Substitutions in an antibody Fv against a START-like protein

The target is a START-like domain-containing protein from Bacteroidota, or possibly one domain of it. The site combines a helical surface, where charged side chains flank a hydrophobic patch, with neighbouring strands and loops.

Target sequence: MRSKYELEYTLNCSPKVLFSRLSTPEGLCEWFADNVIVEGDVFTFHWSKSESKARLITLRENKLVRFEWLDSEEPSTNYFEFRINIEELSGSLALIISDFAEAEEKEDAIFLWDSQISDLKRLLGM

Starting Fv: VH: QVQLQQSGPRLVRPSQTLSLTCAISGDSVSNTAASWSWIRQSPSRGLEWLGRTRYQSIWFNDYAVSVKSRITVNPDTSRNQFTLQLNSVTPEDTALYYCAREVGDYRSFAFHFDYWGQGTLVTVSS VL: QSALTQPASVSGSPGQSITISCTGTSSDSKIRSFVSWYQQHPDKAPKVLLYEVSKRLSGVSSRFSGSKSGNTASLTISGLQAEDQADYHCSSFQPGPQMVFGGGTKLTVL

All structures and binding effects here are computed, so experiments might tell a different story. Numbering runs sequentially along each chain, without an antibody scheme.

At the start, CDR-H2 meets target Glu30, Asp119, Arg122 and Leu123. CDR-H3 and CDR-L3 cover target Phe111 and Leu112, and CDR-L1 reaches target Glu107 and Asp108. Each variant is made from the best design so far, the parent, and compared with it.

VH S57Y is predicted to bind worse than the parent. In CDR-H2, Ser57 rests against target Glu30 and hydrogen-bonds to its backbone. Tyrosine stays against Glu30 and reaches target Leu123, but gives up the hydrogen bond. The added packing apparently fails to compensate, even with a new salt bridge between VL Lys30 and target Glu107.

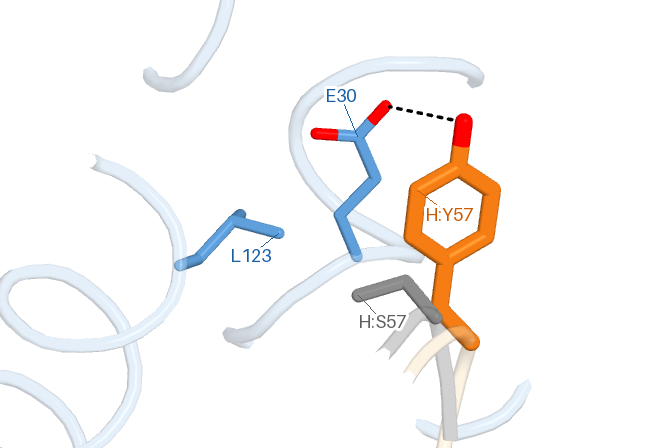
VH S57Y beside target Glu30 and Leu123, with the old side chain gray, the new one orange and target residues blue. Here and below, any dashes link polar atoms that lie close in one sampled model; the text counts only contacts that most of the models share.

With VH F109Y, in CDR-H3, predicted binding is about the same. The ring keeps its place on target Phe111 and Leu112, extends to Asp108 and Ala109, and adds hydrogen bonds to the helix backbone. A hydroxyl must shed water to make such bonds, which may cancel their benefit. Phenylalanine stays.

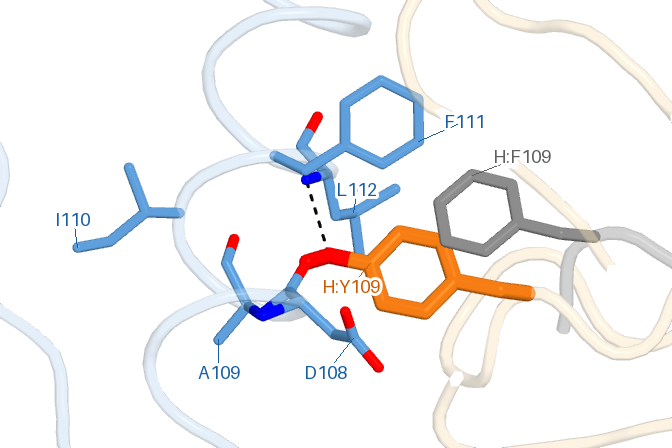
VH F109Y with target residues Asp108 through Leu112.

The VH R54N variant is predicted to bind far more weakly. Arg54 in CDR-H2 forms a salt bridge with target Asp119, despite lying near the positive target Arg122. With the shorter, neutral asparagine, the Fv cannot be placed reliably on the target. Loss of charge is a plausible cause, though there are no trustworthy new contacts to examine.

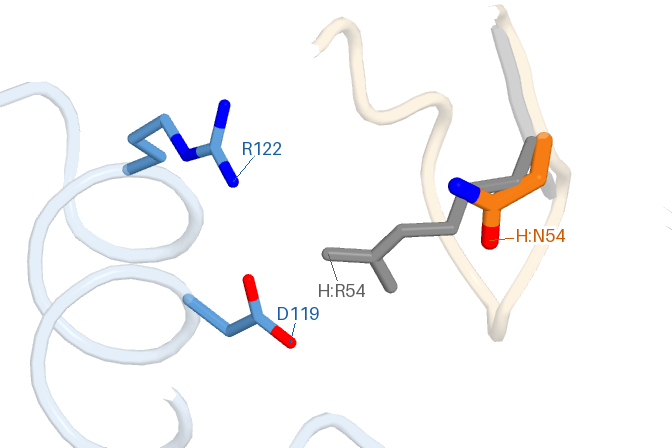
VH R54N laid onto the parent's pose, near target Asp119 and Arg122.

VL R32N is predicted to bind much worse. The CDR-L1 arginine pairs with target Glu107 and Asp108, an acidic patch whose charge asparagine cannot balance. The variant's binding geometry is again uncertain, so the importance of these salt bridges is an inference from the parent.

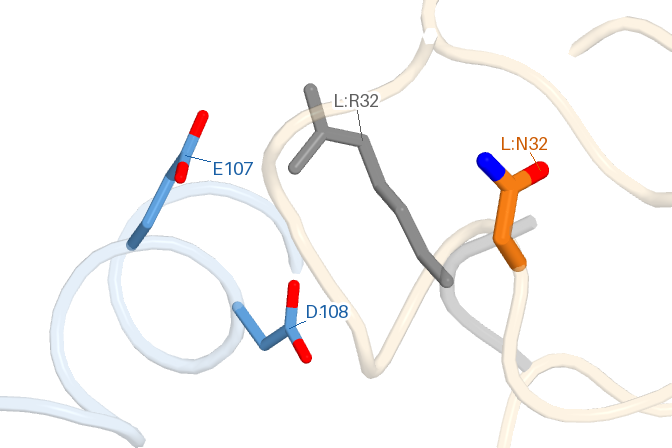
VL R32N superimposed on the parent's pose, near target Glu107 and Asp108.

With VH H112Y, the modelled interface improves greatly. His112 in CDR-H3 has no consistent contact with the target, whereas tyrosine lies against target Lys49 and hydrogen-bonds to it. Tyrosine suits lysine, offering a ring for the aliphatic stem and a hydroxyl for the tip. VH Ala33, Val103 and Asp105 also settle against target Ser48, Lys49 and Trp47, respectively, while VH Phe109 leaves target Phe111. The gain may come from this broader hold on the target loop. This variant becomes the parent.

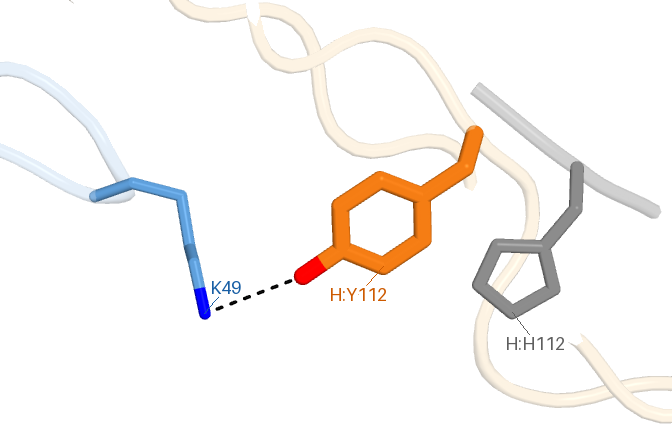
VH H112Y beside target Lys49.

VH R107I makes the modelled interface deteriorate sharply. In the current parent, this CDR-H3 arginine lies against target Trp47, Ser50 and Trp69 and hydrogen-bonds to Ser52. Isoleucine touches only target Trp47 and Leu112, and the packing just gained by VH Ala33, Val103 and Asp105 disappears. Arginine's reach and flat, polar end probably suit this mixture of tryptophans and serines better than a short, branched hydrocarbon does.

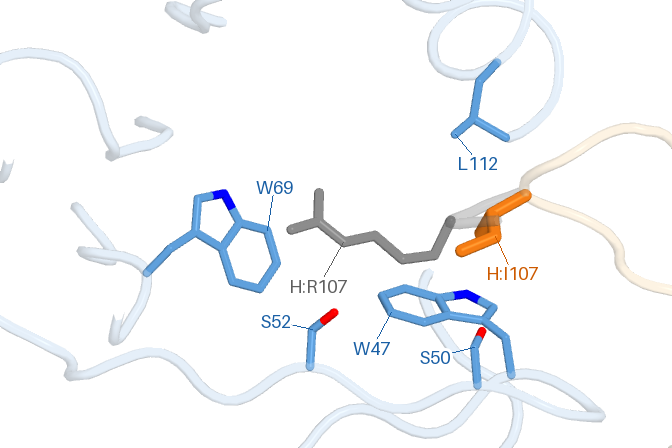
VH R107I among target Trp47, Ser50, Ser52, Trp69 and Leu112.

The double substitution VH Q56K/G104R is predicted to bind more tightly. In CDR-H2, Lys56 trades glutamine's hydrogen bonds to the backbone of target Cys29 and Ala33 for a salt bridge with Asp34, while staying against Glu30 and Trp31. VH Ala33 now meets target Asp34 too. In CDR-H3, position 104 only grazes target Ser48, before and after. The salt bridge is the more visible explanation, but neither substitution is tested alone. Both carry forward.

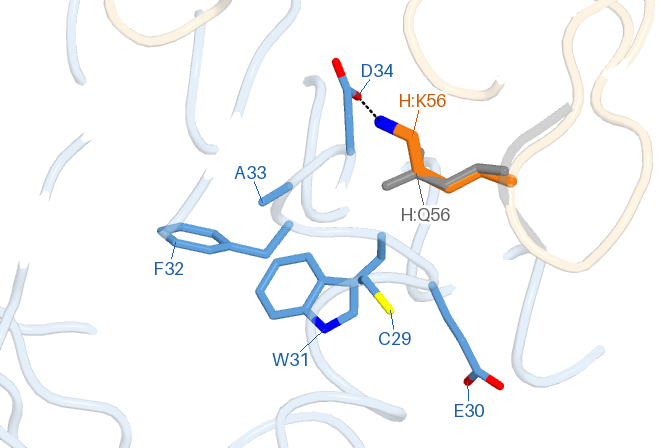
VH Q56K with target residues Cys29 through Asp34.

VH R54K leaves predicted binding essentially unchanged. Arginine's salt bridge to target Asp119 gives way to one from lysine to target Asp34. Taken with the asparagine result in an earlier parent, this suggests that a long, positive side chain matters more here than which carboxylate it finds. The parent keeps arginine.

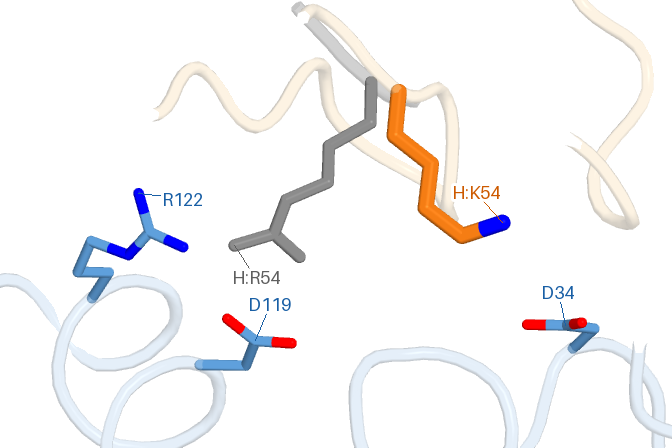
VH R54K with target Asp34, Asp119 and Arg122.

VH V103I is predicted to bind about as well as the parent. The CDR-H3 valine already rests on target Lys49, and isoleucine extends that contact to Ser48. There seems to be room for the extra carbon but little reward, and valine is retained.

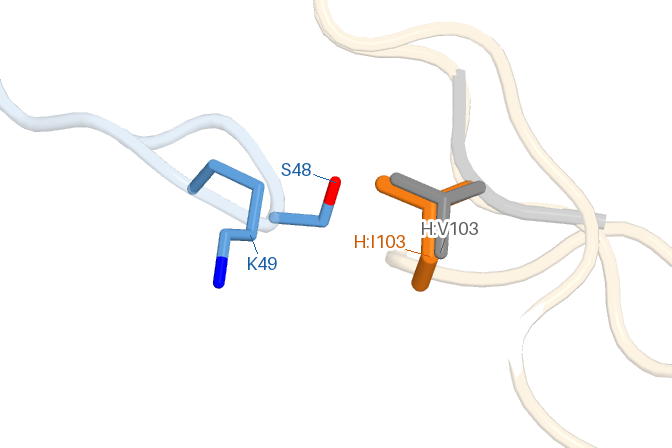
VH V103I beside target Ser48 and Lys49.

For VL Q94L, the modelled interface holds level. Glutamine and leucine both merely brush target Phe111 from CDR-L3, although neighbouring VL Phe93 gains contact with target Ser115. A more hydrophobic side chain presumably offers little where it covers so little of the target. The substitution is not kept.

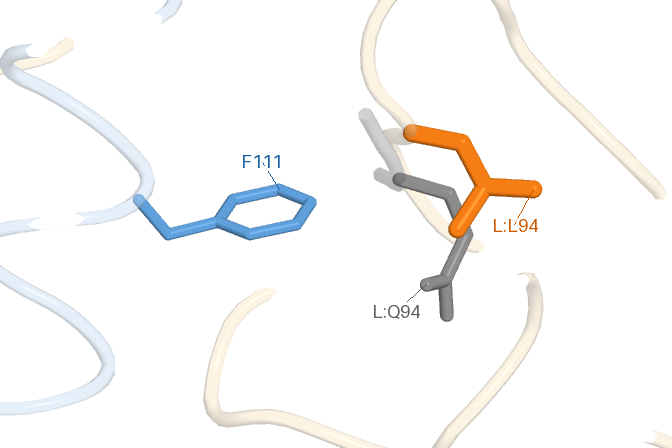
VL Q94L near target Phe111.

VH F60D/D105S is predicted to bind far worse. Phe60 in CDR-H2 lies across target Asp119 and Arg122. Aspartate forms a salt bridge with Arg122 but brings negative charge close to Asp119, and VH Ser57 and Ile58 lose their packing. In CDR-H3, Asp105 contacts target Trp47, Lys49 and Ser50, partly through backbone hydrogen bonds, while serine keeps only a hydrogen bond to Ser50. Either substitution could account for the loss.

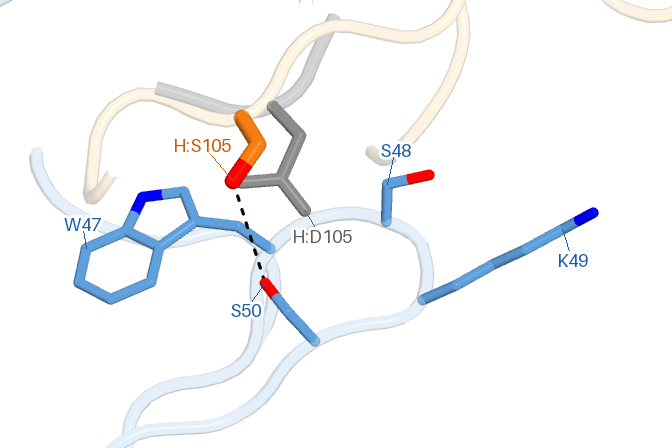
VH D105S with target Trp47, Ser48, Lys49 and Ser50.

With VH F60D/S108K, the modelled interface deteriorates severely. Asp60 again pairs with target Arg122 close to Asp119, while VH Ile58 leaves target Leu123 and VH Asn61 loses its backbone hydrogen bond to Arg122. In CDR-H3, Ser108 hardly reaches the target, whereas lysine bonds to the backbone of target Lys49 and rests on Ser50. F60D is common to this variant and the previous one, making it the likelier culprit, though it is never isolated.

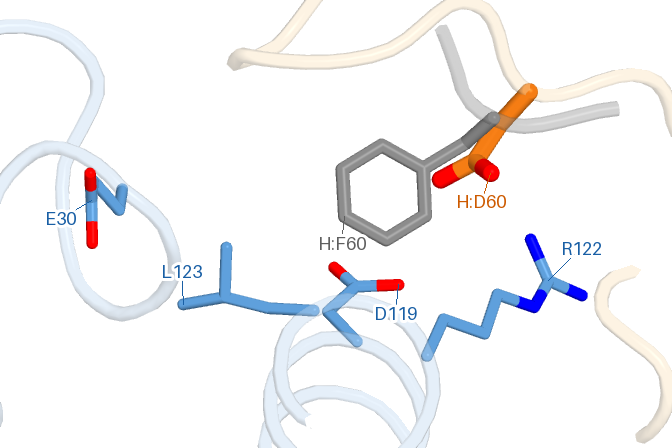
VH F60D with target Glu30, Asp119, Arg122 and Leu123.

VH Y106N has little effect on predicted binding. The CDR-H3 tyrosine lies along target Leu112, Ser115 and Gln116. Asparagine still touches Leu112 and Gln116, and VH Arg104 gains a backbone hydrogen bond to target Ser48. The ring appears dispensable, but with no advantage to asparagine, the parent stands.

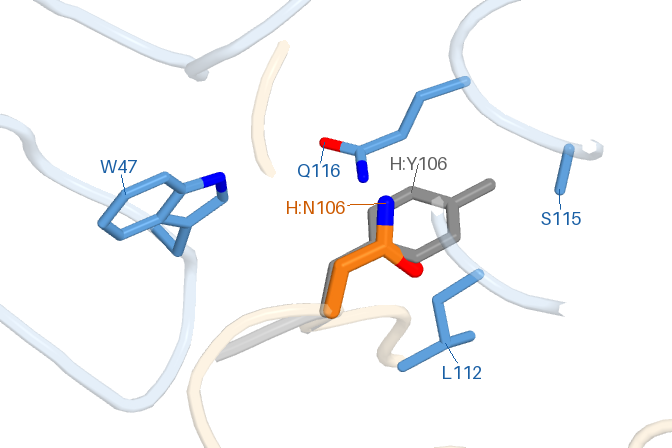
VH Y106N with target Trp47, Leu112, Ser115 and Gln116.

VH I58R/Y112H is predicted to bind on a par with the parent. In CDR-H2, Arg58 replaces isoleucine's packing on target Leu123 with hydrogen bonds to the backbone of Arg122 and Leu123. VH His112 loses tyrosine's hydrogen bond to target Lys49 but, unlike at the start, stays against it. Elsewhere, VH Arg104 gains a salt bridge to target Asp119, and VL Arg32 loses one to target Asp108. Undoing H112Y might have been expected to cost more. Arg58 may compensate, or the intervening substitutions may make tyrosine less necessary. Neither change is adopted.

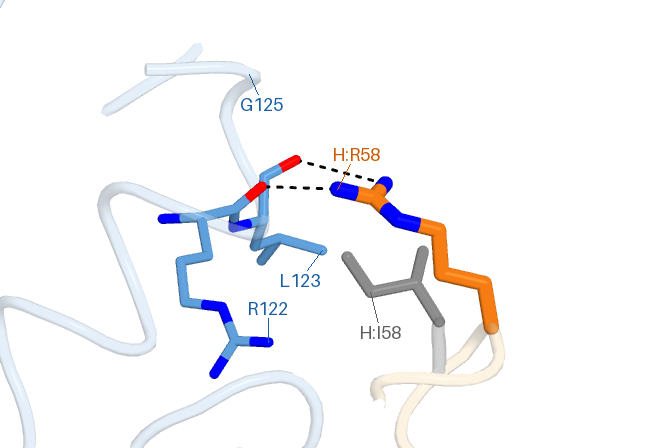
VH I58R near target Arg122, Leu123 and Gly125.

With VH Y106W, the modelled interface is no better or worse. Tryptophan covers target Leu112, Ser115 and Gln116, just as tyrosine does. Since asparagine also serves, this position seems tolerant of size, and tyrosine remains.

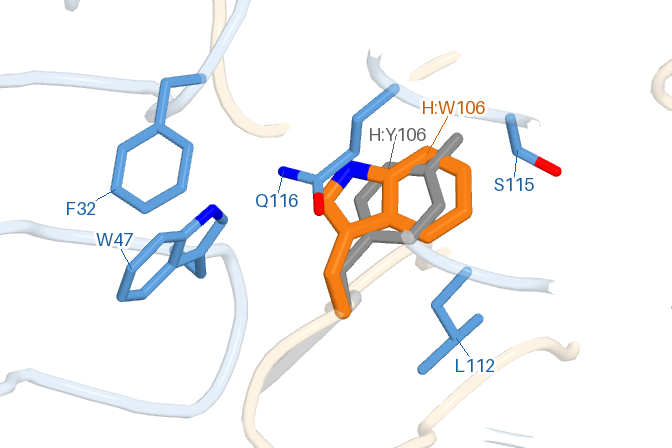
VH Y106W with target Phe32, Trp47, Leu112, Ser115 and Gln116.

VL P97N is predicted to bind better. The CDR-L3 proline makes only glancing contact with target Arg122, while asparagine hydrogen-bonds to target Ser115. VH Ala33 also exchanges its packing on target Ser48 for a backbone hydrogen bond. An amide is a natural partner for the serine hydroxyl and may explain the gain, although removing proline could also relax the loop. The substitution is kept.

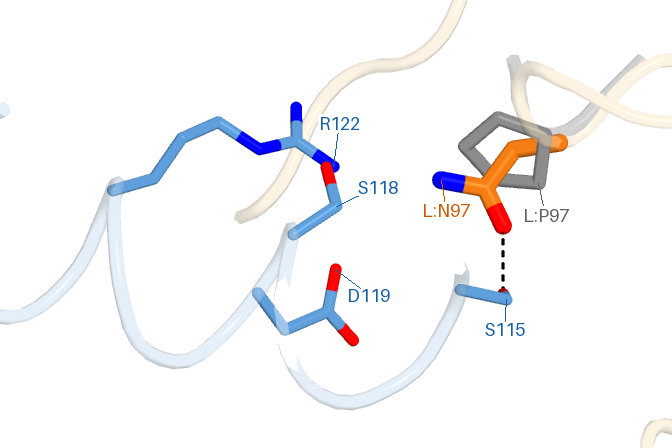
VL P97N with target Ser115, Ser118, Asp119 and Arg122.

The best design of the series carries VH Q56K/G104R/H112Y and VL P97N. It is predicted to bind far better than the starting Fv, and its interface is modelled with confidence.

Final Fv: VH: QVQLQQSGPRLVRPSQTLSLTCAISGDSVSNTAASWSWIRQSPSRGLEWLGRTRYKSIWFNDYAVSVKSRITVNPDTSRNQFTLQLNSVTPEDTALYYCAREVRDYRSFAFYFDYWGQGTLVTVSS VL: QSALTQPASVSGSPGQSITISCTGTSSDSKIRSFVSWYQQHPDKAPKVLLYEVSKRLSGVSSRFSGSKSGNTASLTISGLQAEDQADYHCSSFQPGNQMVFGGGTKLTVL

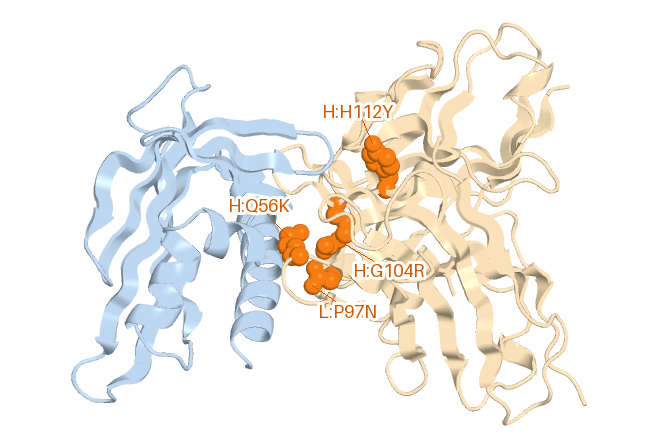
The final complex, with the target pale blue, the Fv pale orange and side chains that differ from the start as orange spheres.

Against this target, the predictions favor positive side chains facing the acidic parts of the site: arginine at VL 32 near target Glu107 and Asp108, and arginine or lysine at VH 54. Lysine at VH 56, facing target Asp34, is favored together with arginine at VH 104. The hydrophobic patch of target Phe111 and Leu112 is covered by rings, including VH Phe109, VL Phe34 and VL Phe93, though only the first is varied here.

Around target Trp47 and Lys49, the predictions favor a long, polar arginine at VH 107 and a tyrosine at VH 112, although histidine there does as well in a later variant with VH Arg58. They also favor a hydrogen-bonding asparagine at VL 97 opposite target Ser115, a small serine at VH 57 and, less certainly, keeping VH Phe60 and Asp105. VH 103, 106 and 109 and VL 94 accept the alternatives tried without predicted benefit. The changes to avoid, by these models, are removing the charge at VH 54 or VL 32, putting a short hydrophobic residue at VH 107 or a bulky ring at VH 57, and probably placing an acid at VH 60 next to target Asp119.